The target was small ribosomal subunit protein bS20.

Target sequence: MANHKSALKRIRSNETKRLRNRYQHKTTRNAIKKLRDADKKEAEGMLPSVISMVDKLAKKNIIHDNKAANLKSQLTKHVAAL

Starting antibody Fv, numbered sequentially along each chain: VH: QVQLQESGPGLVKPSETLSLTCTVSGFSVSEHNLHWVRQAPGKGLEWLGVIRADGTTYYNTPFTSRLTISVDTSKNQFSLKLSSVTAADTAVYYCARSKSTYIDHWGQGTLVTVSS VL: EIVLTQSPDFQSVTPKEKVTITCRASQSVDRNLHWYQQKPDQSPKLLIKHVDDLESGIPSRFSGSGSGTDFTLTINSLEAEDAATYYCQQFDLKPWTFGQGTKLEIK

Here is the predicted structure of the unmutated complex.
Amino acid sequence: MANHKSALKRIRSNETKRLRNRYQHKTTRNAIKKLRDADKKEAEGMLPSVISMVDKLAKKNIIHDNKAANLKSQLTKHVAAL
Amino acid sequence: QVQLQESGPGLVKPSETLSLTCTVSGFSVSEHNLHWVRQAPGKGLEWLGVIRADGTTYYNTPFTSRLTISVDTSKNQFSLKLSSVTAADTAVYYCARSKSTYIDHWGQGTLVTVSS
Amino acid sequence: EIVLTQSPDFQSVTPKEKVTITCRASQSVDRNLHWYQQKPDQSPKLLIKHVDDLESGIPSRFSGSGSGTDFTLTINSLEAEDAATYYCQQFDLKPWTFGQGTKLEIK
């Protein structure tokens, strides 16, 4: 059994990761909202960055890969239709 | 402040052309997509069409042969012409501006009655 | 063309009650749906963007939900000034289309 101090470090590290993941998820949601409010030229400029943010959420298992793929498809279609 | 104001005749005879102008302030007609929407008395909203910032247009299917939307950048106005009108074209006509995919500003509307 | 059908067409409501309005699309529009409010003798006003994103200045008692073909506008605790006609609008395909409207009146 790991010693008591090792167990406490893991608990603190897991909590820090949880908070960072929540922040990244919220930051990505805010970027998506800004993209959806933008007109064509601005939205075209934003799209690569927002796609990258969505990919990072999936890479970190904050969202499922299927959800990330669907969201990227929706955002790409949205910008193309402006 | 962004404002849109419709103007034109309130009465149009059947078979003639309904012509309206929207005068805008607080933005340039060349910066946004611009719409016409109408509402028959006691009825719902009907989207007529759009003229985009790049000058291209899209008209709702029933109106493709009768509707023209155009812009006059020097007067900061855009207009609607609807030819061969009947009583079914009696409605309040709204000009509107969109941002992204939603209409964010509407004119106050003007009633046009088609009657002999 | 995508037809949007709202239910009910009309509802007489009491202040402070919860009100639910539905919008059904004839084919999937994903989340490409907005809600507008039109008070008597006024122009329409944008209420909710992209199903559930409240426009600035809209009270938090308004909320939206749904995706695909079935969408819902909810007024959590009705206020007297919410007496109006509500329209859903899809932007998935041109032509843009509106629902036929749902009129709310105070009892």

All structures and binding effects described here were predicted rather than measured, and may be mistaken.

## Trial 1: VH 102 and VL 49

The edits were Y to A at VH position 102 and K to H at VL position 49. Both original residues engaged target D37, the tyrosine through a hydrogen bond and the lysine through a salt bridge. The variant ranked far worse than the starting design and could not be placed reliably on the target. Alanine has no hydroxyl and histidine is mostly neutral, so D37 probably lost two partners at once.

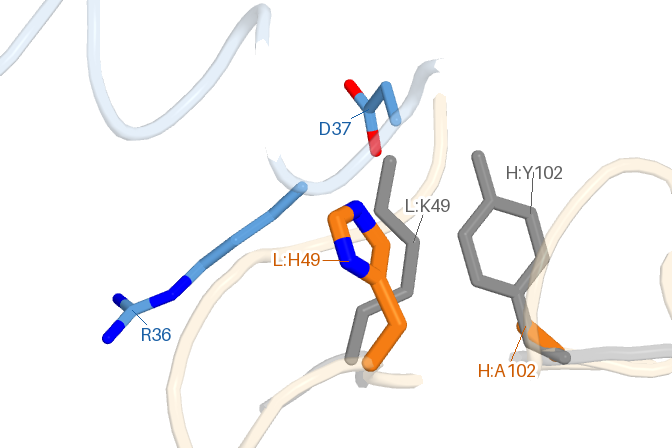
VH Y102 to A and VL K49 to H, overlaid on the earlier pose, with old side chains gray, new ones orange and target R36 and D37 blue. Only one of the repeated predictions is pictured each time, with dashes for its possible hydrogen bonds; only those that persist from model to model count as bonds in the text.

## Trial 2: VH 100 and VL 49

S to Q at VH position 100 accompanied K to L at VL position 49. The serine had rested against target D37, with hydrogen bonds to the backbone of target R36 and from its own backbone to target D39. The lysine had paired with D37. This design also ranked far worse, with no dependable binding geometry. Leucine cannot form a salt bridge, and glutamine may have been too long for the serine's place.

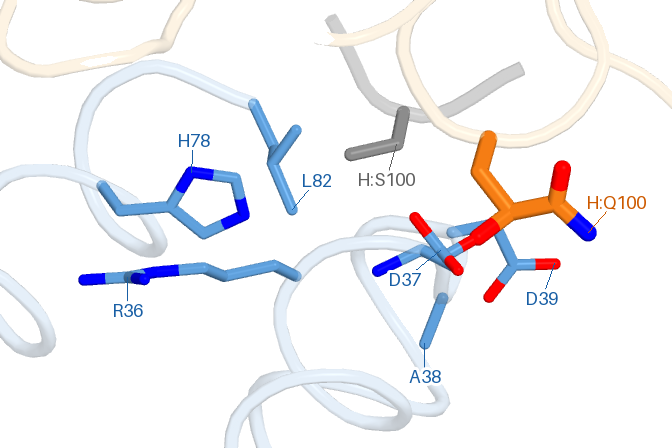
VH S100 to Q beside target R36, D37, A38, D39, H78 and L82.

## Trial 3: VL 50 and 53

H to D at VL position 50 replaced a ring lying against target R36, while D to E at VL position 53 lengthened the salt-bridge partner of target K33. The ranking was far worse, and the new contacts were uncertain. VL D53 already lay near target D37, so another acid in CDR-L2 may have increased repulsion.

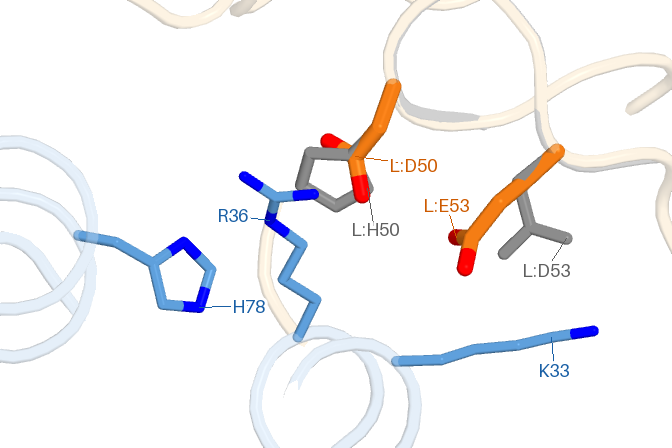
VL H50 to D and D53 to E, overlaid on the earlier pose, with target K33, R36 and H78.

## Trial 4: VH 100 and 102

Two CDR-H3 residues contacting target D37 were edited: S to I at VH position 100 and Y to S at VH position 102. The pair ranked far worse than the start, and no convincing complex emerged. Isoleucine lacked the hydroxyl that had bonded to the target's R36 backbone, and the new serine was probably too short to reach D37.

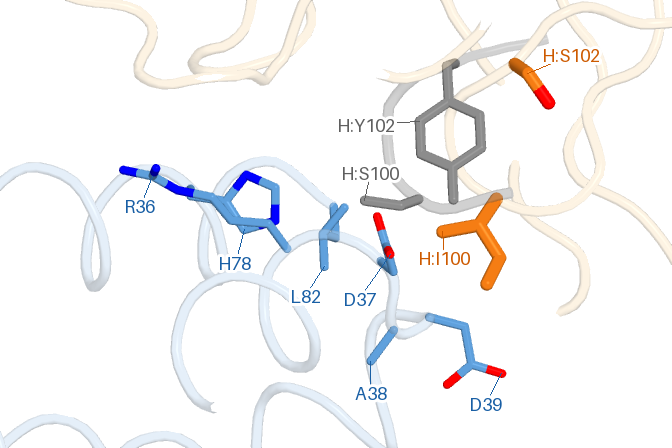
VH S100 to I and Y102 to S with target R36, D37, A38, D39, H78 and L82.

## Trial 5: VH 52 and 99

R to K at VH position 52 came with K to R at VH position 99. The original arginine had no consistent target contact, and the lysine only grazed target D37 and D39. The variant ranked better and became the best design so far.

VH K52 now donated a hydrogen bond to the backbone of target L82, while VH R99 bonded to the backbone of D37 and formed a salt bridge with D39. Basic side chains suit these oxygen-rich sites, and either edit could have supplied the gain.

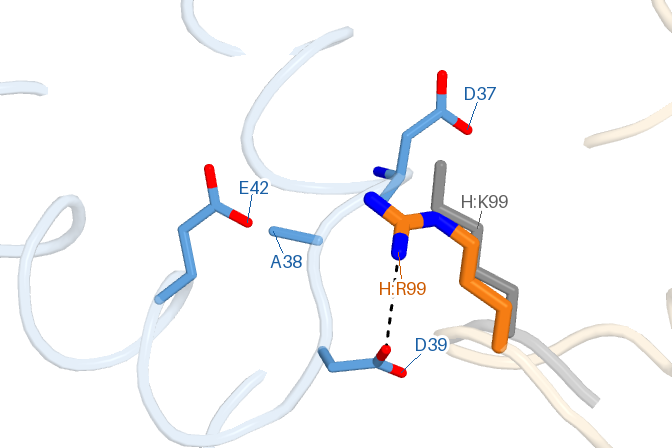
VH K99 to R near target D37, A38, D39 and E42.

## Trial 6: VL 49 and 53

The edits, K to D at VL position 49 and D to Q at VL position 53, affected the salt bridges to target D37 and K33, respectively. The result ranked far worse than the best design so far and had no reliable placement. Probably an acid now faced D37, while neutral glutamine could not balance K33.

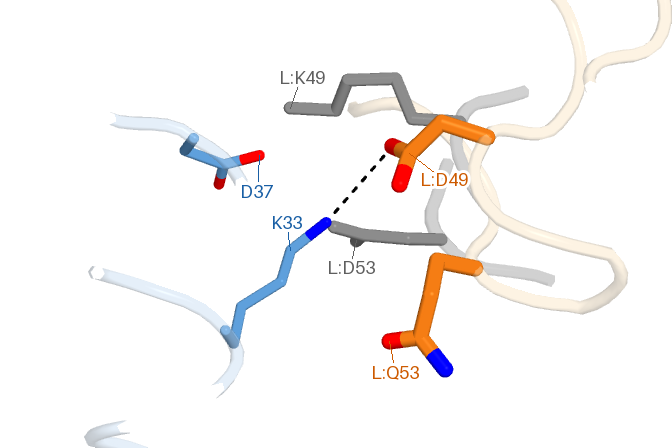
VL K49 to D and D53 to Q with target K33 and D37.

## Trial 7: VH 32 and 99

H to F at VH position 32 was paired with R to Y at VH position 99. The histidine had brushed target D39, and the arginine had bonded to target D37 and D39. This combination ranked far worse, leaving the interface unresolved. Two uncharged aromatic rings may have been a poor match for this acidic patch.

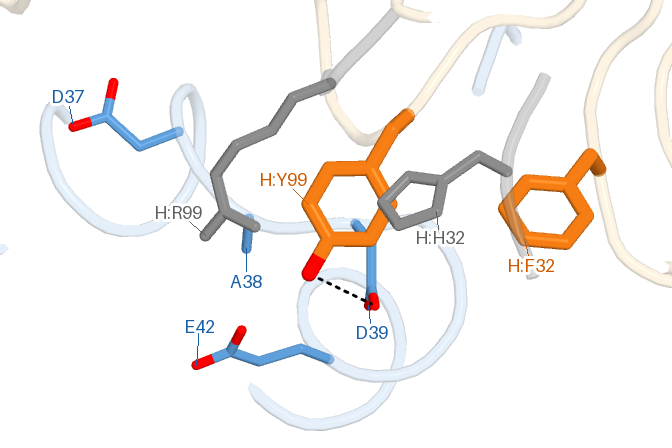
VH H32 to F and R99 to Y beside target D37, A38, D39 and E42.

## Trial 8: VH 99 and VL 50

R to W at VH position 99 replaced the same partner of target D37 and D39, and H to Q at VL position 50 replaced the ring against target R36. Again the design ranked far worse, without a trustworthy model of its contacts. Tryptophan's bulk, the lost positive charge or the missing histidine ring could each have contributed.

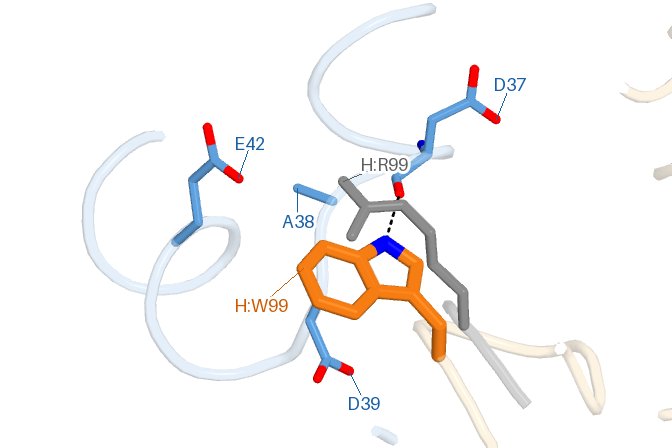
VH R99 to W with target D37, A38, D39 and E42.

## Trial 9: VH 99 and VL 93

R to K at VH position 99 exchanged the arginine bonded to target D37 and D39 for the starting residue. Alongside it came L to S at VL position 93, where leucine had no lasting target contact. The variant ranked better, and both edits were carried forward.

VH K99 only skimmed D37 and D39, and VL S93 found no regular partner, so the contacts did not explain the improvement. The arginine's salt bridge was evidently dispensable in this setting.

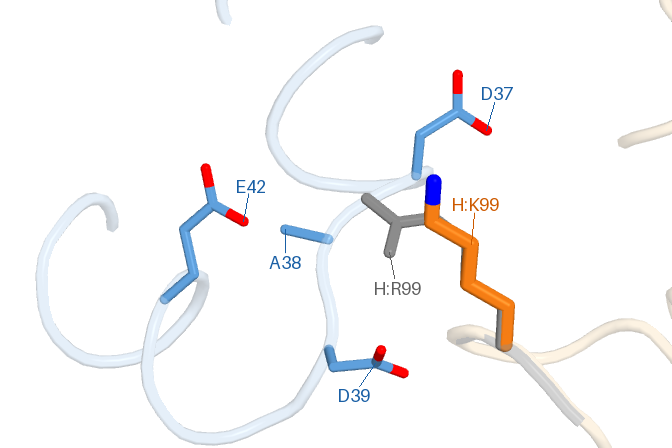
VH R99 to K near target D37, A38, D39 and E42.

## Trial 10: VH 33 and VL 50

This trial combined N to V at VH position 33, which lightly touched target L82, with H to N at VL position 50, which lay against target R36. It ranked far worse. The valine made no persistent contact, and the new asparagine only grazed target R36 and D37. All three replacements of VL H50 had fared badly, suggesting that its ring mattered, although none was tested alone.

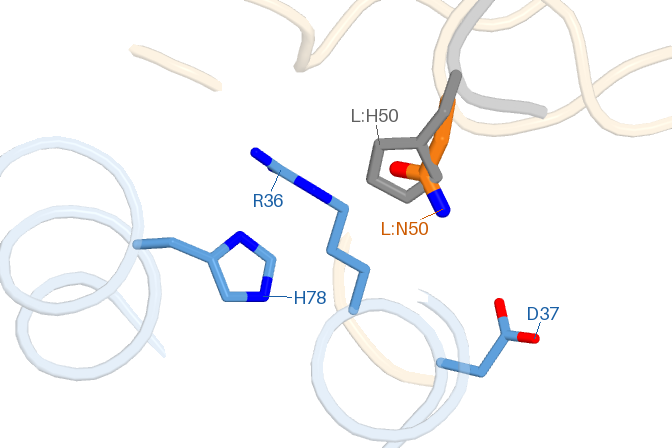
VL H50 to N with target R36, D37 and H78.

## Trial 11: VH 100 and VL 92

S to G at VH position 100 was made with D to Y at VL position 92. The serine had engaged target R36, D37 and D39, whereas the aspartate scarcely reached target K77. A far worse ranking followed, with no well-defined complex. Glycine removed the hydroxyl and may have loosened CDR-H3, though the bulky tyrosine could also have interfered.

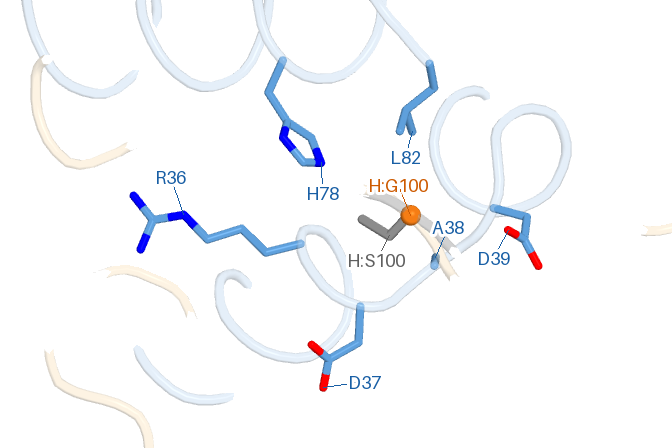
VH S100 to G beside target R36, D37, A38, D39, H78 and L82.

## Trial 12: VH 52 and VL 93

The edits were K to R at VH position 52, then hydrogen-bonded to the backbones of target A81 and L82, and S to E at VL position 93, which had no stable contact. The variant ranked worse and was set aside. The arginine made no consistent contact, and the glutamate merely brushed target K77. As in trial 5, lysine seemed to fit the target's C-terminal end better than arginine, but its effect was not isolated.

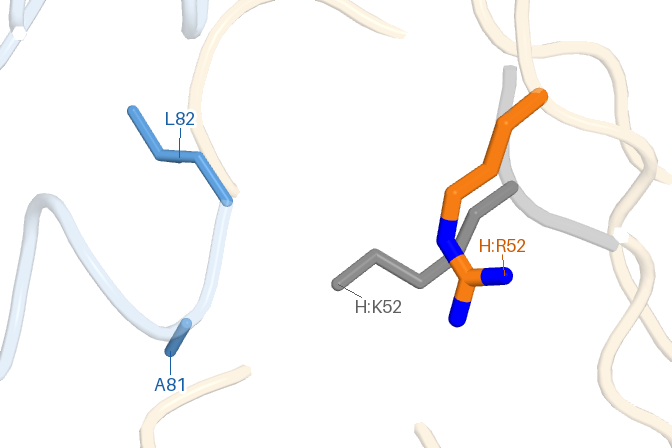
VH K52 to R with target A81 and L82.

## Trial 13: VH 32 and VL 92

H to Y at VH position 32 and D to N at VL position 92 altered residues in marginal contact with target D39 and K77, respectively. Ranking better, this variant became the best design so far.

VH Y32 had no regular contact and VL N92 only grazed target A81, but other residues changed their contacts. VL D30 settled against target Q74 and formed a salt bridge with K77, and VH K99 came to rest on D39, while VH S100 lost its backbone hydrogen bond to D39. Removing a competing acid may have freed K77 to pair with VL D30, although the tyrosine could also have contributed.

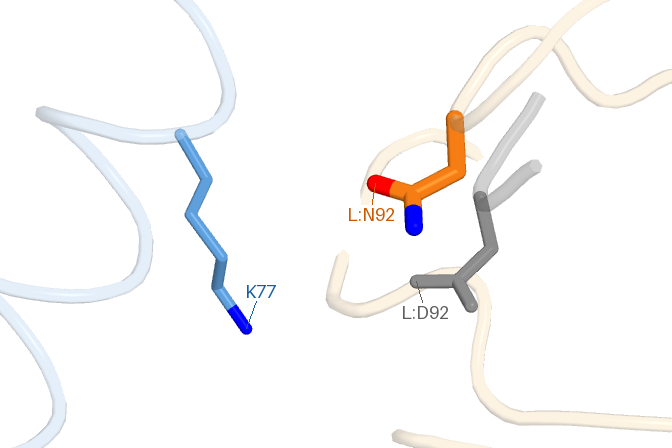
VL D92 to N with target K77.

## Trial 14: VL 32 and 49

N to H at VL position 32 replaced a hydrogen-bond partner of target H78, and K to R at VL position 49 replaced a lysine that both lay against and paired with target D37. The design ranked worse, so neither edit was kept.

VL H32 instead bonded to the backbone of target Q74 and leaned on K77. VL R49 retained the salt bridge but lost the packing and approached target K33. Elsewhere, VH K52 neared target K40, VH T101 settled against target H78 and L82, and VL R31 lost its packing with target R36. The new like-charge encounters and lost contacts plausibly outweighed the gains.

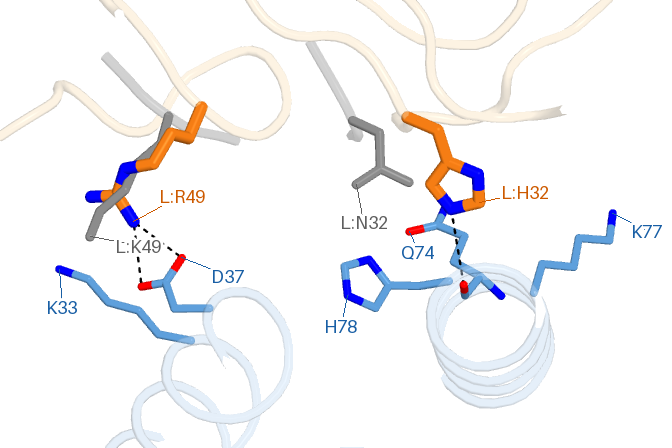
VL N32 to H and K49 to R with target K33, D37, Q74, K77 and H78.

## Trial 15: VH 100 and 101

S to K at VH position 100 accompanied T to A at VH position 101. The serine had bonded to the target's R36 backbone and rested on D37, while the threonine skimmed target H78 and L82. The variant ranked far worse and could not be positioned with confidence. Lysine was probably too long to reproduce the serine's close hydrogen bond, and the alanine's share remained unknown.

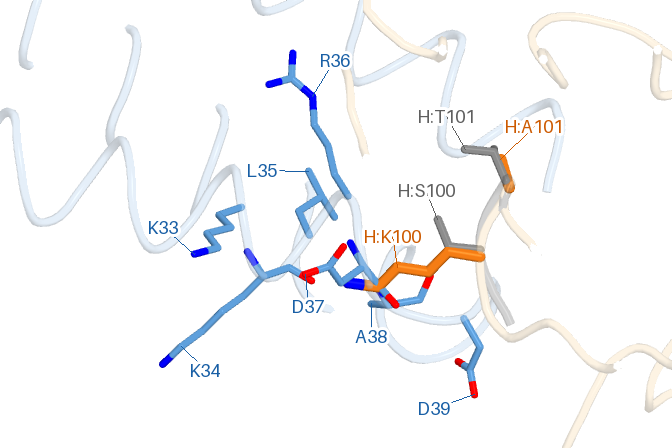
VH S100 to K and T101 to A, overlaid on the earlier pose, with target K33 through D39.

## The best design and the target's preferences

The best design overall came from trial 13. It ranked far better than the start, had a confidently predicted interface, and differed from the start at VH Y32 and K52 and VL N92 and S93.

Final sequence: VH: QVQLQESGPGLVKPSETLSLTCTVSGFSVSEYNLHWVRQAPGKGLEWLGVIKADGTTYYNTPFTSRLTISVDTSKNQFSLKLSSVTAADTAVYYCARSKSTYIDHWGQGTLVTVSS VL: EIVLTQSPDFQSVTPKEKVTITCRASQSVDRNLHWYQQKPDQSPKLLIKHVDDLESGIPSRFSGSGSGTDFTLTINSLEAEDAATYYCQQFNSKPWTFGQGTKLEIK

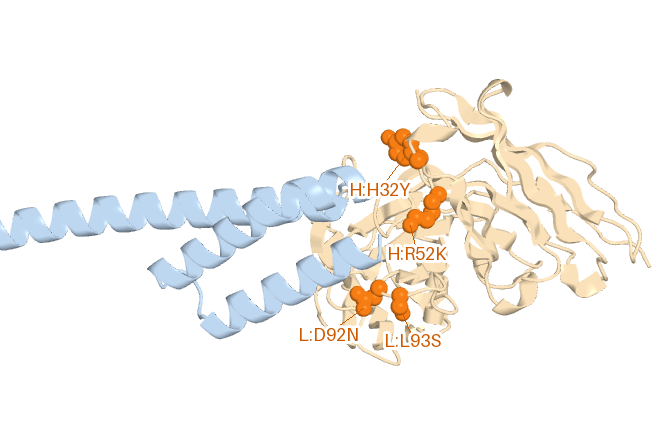
The final complex, with the target pale blue, the binder pale orange and side chains that differ from the start as orange spheres.

The predictions favored a polar interface centred on target K33, R36 and D37, although paired edits left each position's role an inference. This core called for a small hydroxyl side chain at VH 100, a far-reaching tyrosine at VH 102, lysine at VL 49, a histidine ring at VL 50 and aspartate at VL 53. Near the target's C-terminus, the favored design used lysine at VH 52 for the L82 backbone, aspartate at VL 30 for K77 and asparagine at VL 32 for H78. A basic residue at VH 99 suited target D39, and neutral polar residues at VL 92 and 93 accompanied better rankings.

The predictions disfavored designs that enlarged or removed the VH S100 side chain, placed aromatics at VH 99, added acid near target D37, or replaced VH Y102, VL K49 or VL H50. They favored keeping that core intact and adjusting the residues around its edge.